Minibinder variants against an Aneurinibacillus ethanolamine utilization protein

The binder covered a surface of helices and loops on its target, an ethanolamine utilization protein from Aneurinibacillus, where nonpolar side chains lay among serines and charged residues. Every structure and outcome here was computed, and none was measured.

Target sequence: MTYDTALIERIVAEVIGRLRPETERSRPTRPGLLLVYPGEFESQAVAVVEKELQAGWNVYHAQIEEMEHVSLHRDVKRLVFLQTDQDLLMRGALGLTGTVASQLLAEGLLRGLPALLVPCSSLKWLLDVRAGEAVLSPAAKRYRQHIRTHAAELGAFGATLGSMADVLALADTFVEEEVTGESMEGRTSRSERTTVFEGKVLTQNDVQQAKERVLYVSSSTVVTPLARDAARTNGVTIQVDER

Starting binder, 94 residues: DDEFLSFILEDFEEEMIDISKSKNSAALLLLLFELEDAFDYLRYDGNFEAMKELAELMKAFFEMNKGRDEEFDEIFKEKMSEFEEFFDDDDDDD

The predicted pose of the binder on its target:
């Protein structure tokens, strides 16, 4: 049985890191953040995320298909999985480590590190508790609830589901000194439009709020498919303002 | 399957609104890439009607945000041109 060279190199690097002189501590030390993603994940998206995070984080990359061995750098203080499928979610909840992604997640959780899991397109409904429940069969609702239960257990382990917006928000969490915590609760401003719409895009919500009247829009206003459906359903006429 | 599509479109519309109200140019680009990923998923699934509806949502997303960020406008035009070529080729019935 020969020693794994990569393992030896990791051990040596860790030992050397413990022996580093304190003079290297004079520079600002950013905490580590590990981005985990599959090889076919959009490389421009990874670049955007890294650019936004690198002012506050030392960003490490784990491209899943190119790794033969799990290696979680000691500087890493947070994990971000940019693409979470059902397999990873269920393995994480059950503690199964049969894939590189699940091994990285498990190692991070065992170290007490928070992980942010961005669901893939087919699991995006996990981010919205209202997602289409009324139209699902009882069996489908039960299976969805099963998945939600495991996602909640992951949250209890420190691995929470979130959107790409939550990933970008991590740029604001690197704070060396405590500042007054401020909740960013302004996702949607309340809009009470009744007859004239002045925005660039008319949405379903805009139509529902103006449901009793003709709704005037400019010729440059874009009407979404859901807004057209809501107008038909609510009896709202969308009319171009000829000014 | 139509129920799942309606959910996907509603979720994207809500996110589109939220991101358009933020002044975060990175969020615009990331949502664009997310929409493209959803488009590729629907293509693999063979759901061409859903792909058309998603393309219309992508156009609305562009109209809400064009002129805010030069990089976003440039990348969007490239991606949308690829989508339009996909539908135009299929309509010609080679």
């Amino acid at each position: 049985m020969t020693y794994d060279t990569a393992l030896i190199e990791r051990i040596v690097a860790e030992v050397i890191g413990r022996l580093r002189p304190e003079t290297e501590r004079s520079r600002p030390t950013r905490p580590g953040l590990l981005l985990v993603y599959p090889g076919e994940f959009e490389s421009q998206a990874v670049a955007v995320v890294e650019k936004e995070l690198q002012a506050g984080w030392n960003v490490y990359h784990a491209q899943i298909e190119e790794m033969e061995h799990v290696s979680l750098h000691r500087d890493v203080k947070r994990l971000v999985f940019l693409q979470t499928d059902q397999d990873l979610l269920m393995r994480g909840a059950l503690g199964l480590t049969g894939t590189v992604a699940s091994q990285l997640l498990a190692e991070g959780l065992l170290r007490g590190l928070p992980a942010l899991l961005v669901p893939c397109s087919s699991l995006k409904w996990l981010l919205d508790v209202r997602a289409g429940e009324a139209v699902l069969s009882p069996a489908a609702k039960r299976y969805r609830q099963h998945i939600r239960t495991h996602a909640a257990e992951l949250g209890a382990f420190g691995a929470t589901l979130g959107s790409m917006a939550d990933v970008l928000a991590l740029a604001d969490t690197f704070v060396e000194e405590e500042v007054t915590g401020e909740s960013m609760e302004g996702r949607t401003s309340r809009s009470e439009r009744t007859t004239v719409f002045e925005g660039k895009v008319l949405t379903q919500n805009d139509v529902q709020q103006a449901k009793e009247r003709v709704l005037y829009v400019s010729s440059s206003t874009v009407v979404t498919p859901l807004a057209r459906d809501a107008a038909r359903t609510n009896g709202v006429t969308i009319q171009v303002d000829e000014r | 399957d139509d129920e799942f599509l309606s959910f996907i479109l509603e979720d994207f519309e809500e996110e589109m609104i939220d991101i358009s109200k933020s002044k975060n140019s990175a969020a615009l680009l990331l949502l664009l890439f997310e929409l493209e990923d959803a488009f590729d998923y629907l293509r693999y699934d063979g759901n061409f009607e859903a792909m058309k509806e998603l393309a219309e949502l992508m156009k609305a997303f562009f109209e809400m945000n064009k002129g805010r960020d030069e990089e976003f406008d440039e990348i969007f035009k490239e991606k949308m041109s690829e989508f339009e070529e996909f539908f135009d080729d299929d309509d010609d019935d080679d």

Binder helices 1 and 2 formed most of the starting interface. Each variant was compared with the baseline, the best design up to that point.

E10D+D18N, both in helix 1, left predicted affinity about level, and the baseline stood. E10 had only grazed target Q204, while D10, D18 and N18 had no lasting contacts. The pose shifted and binder F7 reached target D128, with no evident benefit.

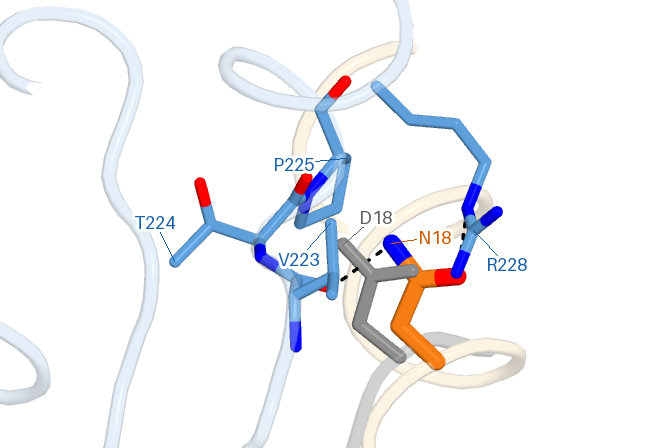
D18N near target V223, T224, P225 and R228, with the old binder overlaid on the new pose (old side chain gray, new orange, target residues blue). Only one of the repeated predictions is pictured each time, with dashes for its possible hydrogen bonds; the discussion ignores those that don't recur across predictions.

E3L+Y41W ranked better and became the baseline. In helix 1, L3 lay against target V135 as E3 had, plausibly a better match for that nonpolar side chain. In helix 2, the larger W41 ring covered target S121 as well as S122, while binder F4 left S122. Either change could have supplied the gain.

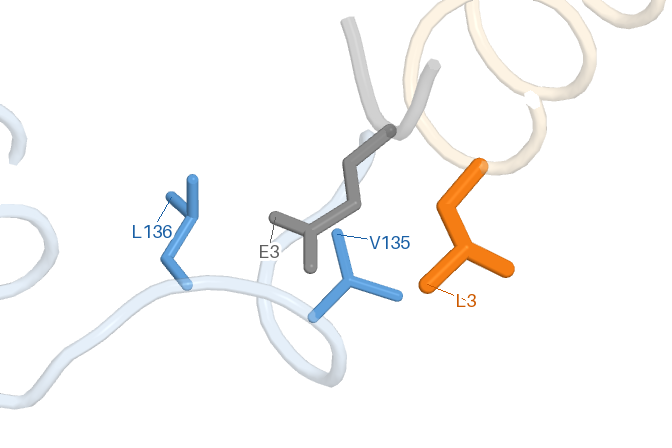
E3L beside target V135 and L136.

M16Q ranked far worse and was dropped. M16, in helix 1, had no regular target contact, and the variant could not be placed reliably on the target. A polar amide may have disturbed the binder's own packing, but the contacts offered no explanation.

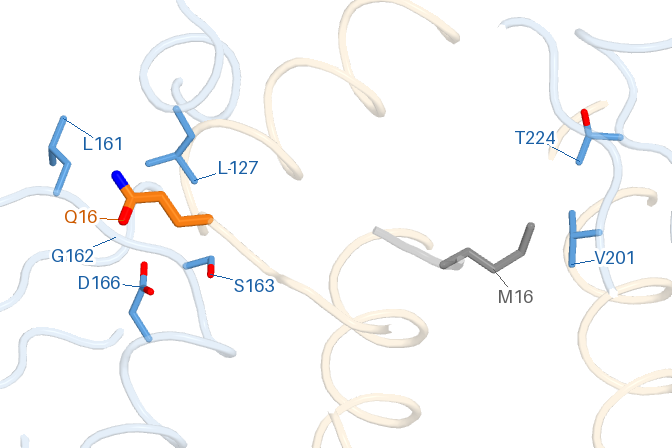
M16Q, overlaid on the earlier pose, near target L127, L161, S163, D166 and T224.

With F7G+E71K, predicted affinity rose, and both changes were kept. Glycine removed the helix 1 ring that had rested on target W125 and A131, while K71 in helix 4 only brushed target Q44. The pose moved, and binder D11 lost its salt bridge to target K124. These losses did not explain the gain, though the new pose may have fitted better overall.

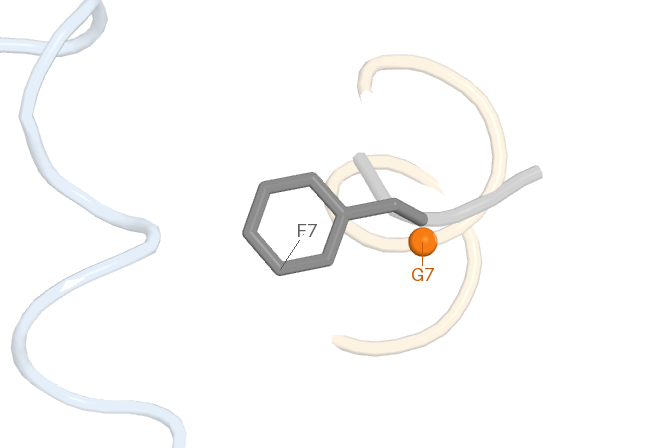
F7G, with the old binder overlaid on the new pose.

Predicted affinity fell sharply with W41T, so tryptophan stayed. Its broad ring had covered target S121 and S122, whereas the small, branched threonine scarcely reached S121. Binder F4 also lost target W125 and R144, suggesting that the ring helped seat helix 1 as well.

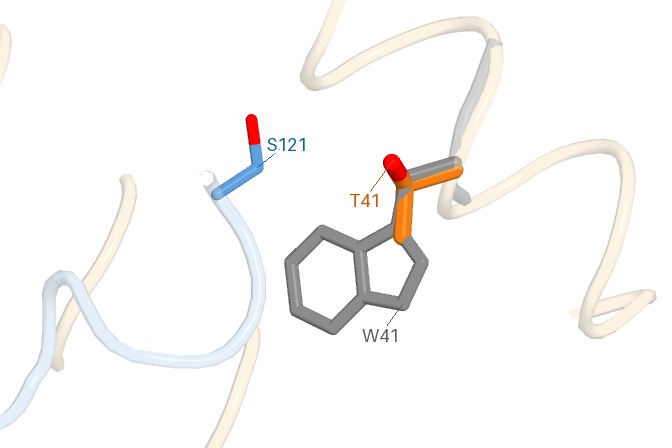
W41T beside target S121, with the old binder overlaid on the new pose.

F4P+D18A ranked about the same and was not adopted. P4 touched target G132 in place of the W125 and R144 that F4 had met, and binder L3 left target V135. Position 18 remained out of steady contact. The start of helix 1 appeared to tolerate rearrangement.

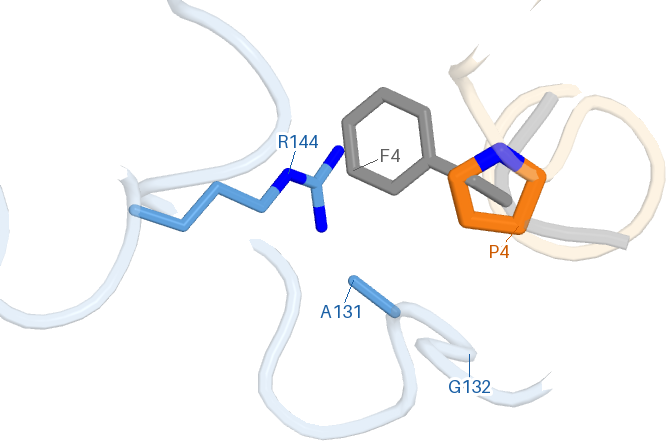
F4P near target A131, G132 and R144, with the old binder overlaid on the new pose.

K21A lowered predicted affinity and was set aside. Neither lysine nor alanine at this helix 1 position touched the target consistently, so the contacts left the cost of removing the charge unexplained.

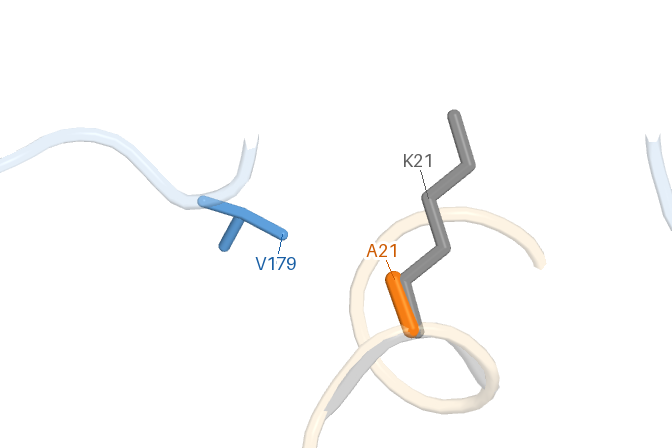
K21A near target V179, with the old binder overlaid on the new pose.

D37E+W41F, in helix 2, ranked far worse and was discarded. D37 had hydrogen-bonded to target Q83 and S121, but the longer E37 held only S121, and F41 covered only S122. The pose shifted, separating binder L3 from target V135, binder F12 from target K124, and the binder's A38 backbone from target S121. A longer acid and a smaller ring may together have spoiled the fit around the serines.

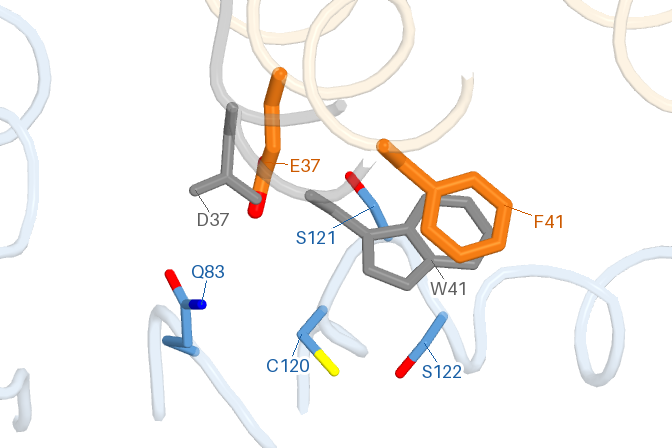
D37E+W41F with target Q83, C120, S121 and S122.

Predicted affinity fell with F12W, leaving the baseline in place. Both rings lay against target K124 from helix 1, but the pose shifted. The bulkier indole may have been harder to accommodate, and it found no new partner.

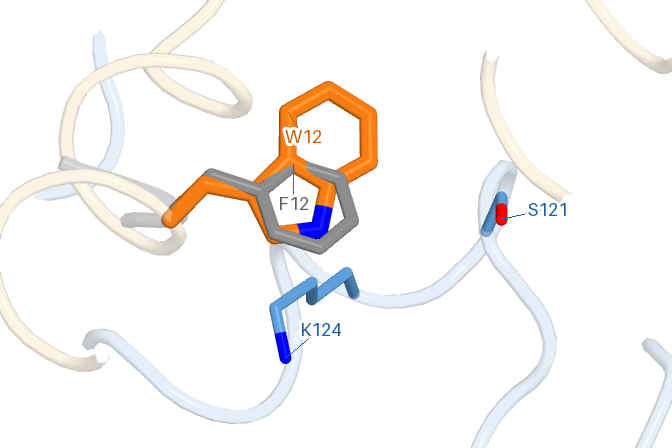
F12W near target S121 and K124, with the old binder overlaid on the new pose.

K23G+W41F ranked worse and was not kept. Loop position 23 had no stable target contact either way, and F41 still met target S121 and S122. A smaller ring surface or a more flexible loop could have been responsible, but the pair did not separate them.

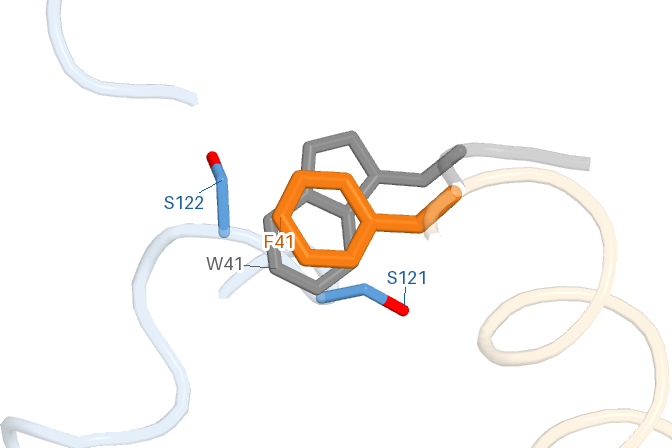
W41F beside target S121 and S122.

A60S raised predicted affinity and entered the baseline. Neither side chain at this helix 3 position engaged the target. The added hydroxyl may have acted within the binder, though the contacts showed no cause.

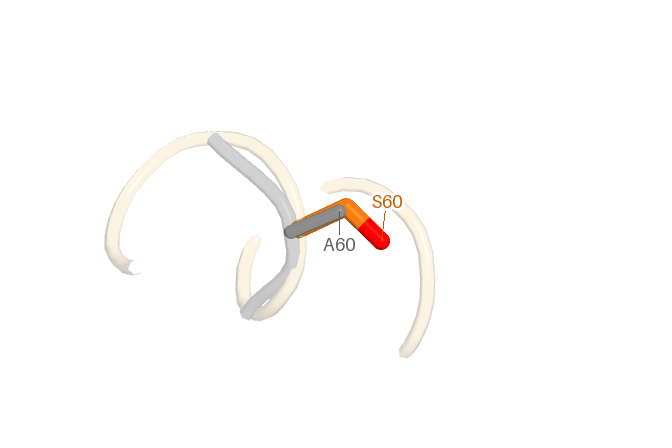
A60S in the binder.

E15K brought a large fall in predicted affinity and was rejected. E15, in helix 1, had formed a salt bridge with target K124, whereas K15 found no steady partner, probably repelled by the like charge. Binder E34 paired with K124 instead, but binder D11, F12 and D18 lost their respective contacts with target D128, K124 and R228.

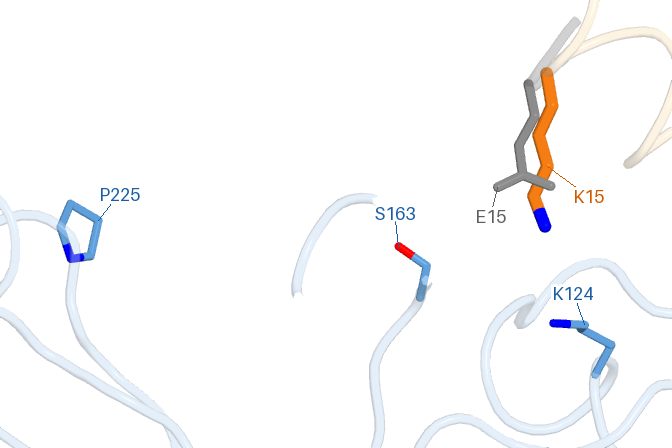
E15K near target K124, S163 and P225.

A38V ranked worse, and alanine was retained in helix 2. The backbone hydrogen bond to target S121 survived, but target K124 again traded its salt bridge with binder E15 for one with binder E34. The branched valine may have crowded the site enough to prompt that exchange.

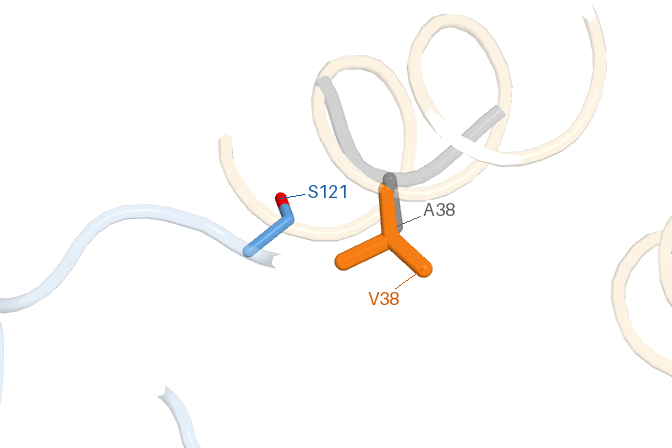
A38V beside target S121.

With E14L, predicted affinity fell, and the baseline was unchanged. Leucine could not replace the salt bridge from this helix 1 glutamate to target R130. Farther along, binder S22 and N24 came away from target S220 and V222, and binder K23 lost its backbone hydrogen bond to target S219. The charge pair may have steadied that whole stretch.

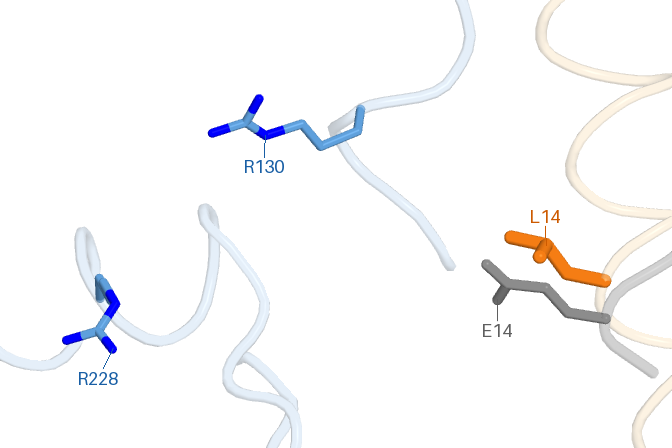
E14L near target R130 and R228.

I8L+L57I ranked better and was carried forward. In helix 1, I8 had only skimmed target S121 and K124, whereas L8 settled against K124, perhaps because its different branching suited the lysine's hydrocarbon stem. Position 57 in helix 3 made no steady target contact before or after, and the backbone bond between binder K23 and target S219 was lost. Neither change was tested alone.

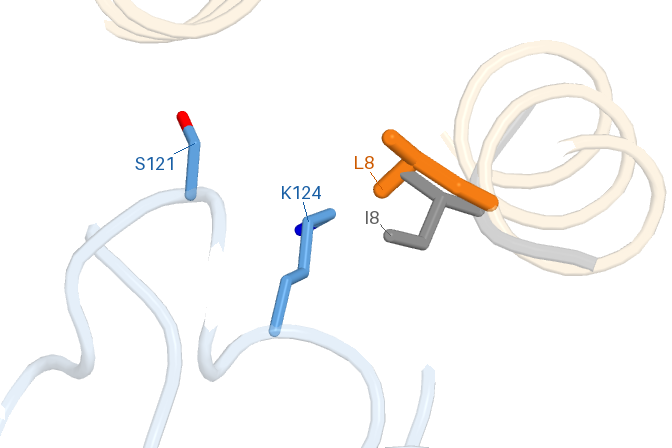
I8L beside target S121 and K124.

D1N+E15D sent predicted affinity down steeply and was not retained. Position 1, at the binder's tip, had no lasting contact in either form. D15 kept the charge but lost the salt bridge to target K124 and the contact with target P225. Binder E14 and D18 lost salt bridges to target R232 and R228, and binder S22 left target V222. Aspartate was probably too short, although D1N may have contributed.

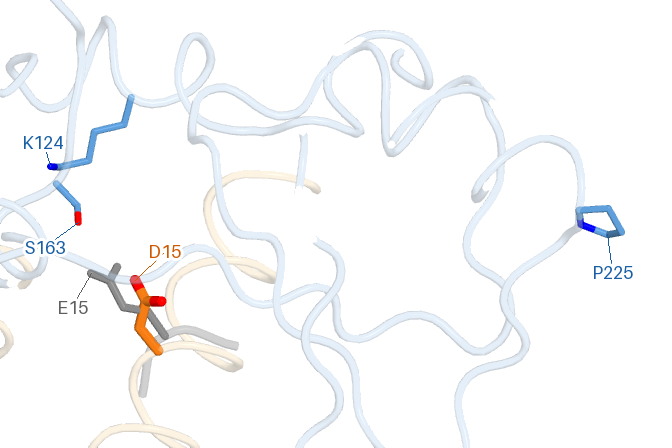
E15D near target K124, S163 and P225.

The best design overall carried E3L+F7G+I8L+Y41W+L57I+A60S+E71K. It ranked far better than the start, and its interface was predicted with confidence.

Final binder: DDLFLSGLLEDFEEEMIDISKSKNSAALLLLLFELEDAFDWLRYDGNFEAMKELAEIMKSFFEMNKGRDEKFDEIFKEKMSEFEEFFDDDDDDD

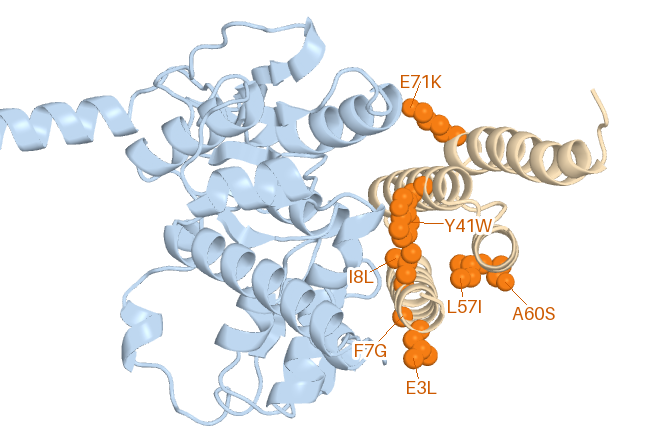
The final complex, with the target pale blue, the binder pale orange and side chains that differ from the start as orange spheres.

The predictions favored a binder that surrounded target K124, with a glutamate at binder position 15 for charge and reach, and nonpolar L8 and F12 alongside. Binder acids E14 and D18 met target R232 and R228, although changes at position 18 had been tolerated before it made contact. At target S121 and S122, the preferred binder arrangement was a broad W41 ring, a short, hydrogen-bonding D37 and a small A38.

Binder A26, L29, L30 and F33 covered the largely nonpolar patch around target A45, V48, V49, M164 and L168, but were never varied. Binder L3 and F4 added nonpolar contacts that seemed less critical. The predictions disfavored a positive charge at binder position 15, a small side chain at 41, extra bulk at 12 or 38, and loss of the acid at 14. Variants containing D15, E37 or F41 also fared poorly, though always with another change present. Keeping binder M16 and K21 was favored too, even though neither held a steady contact with the target.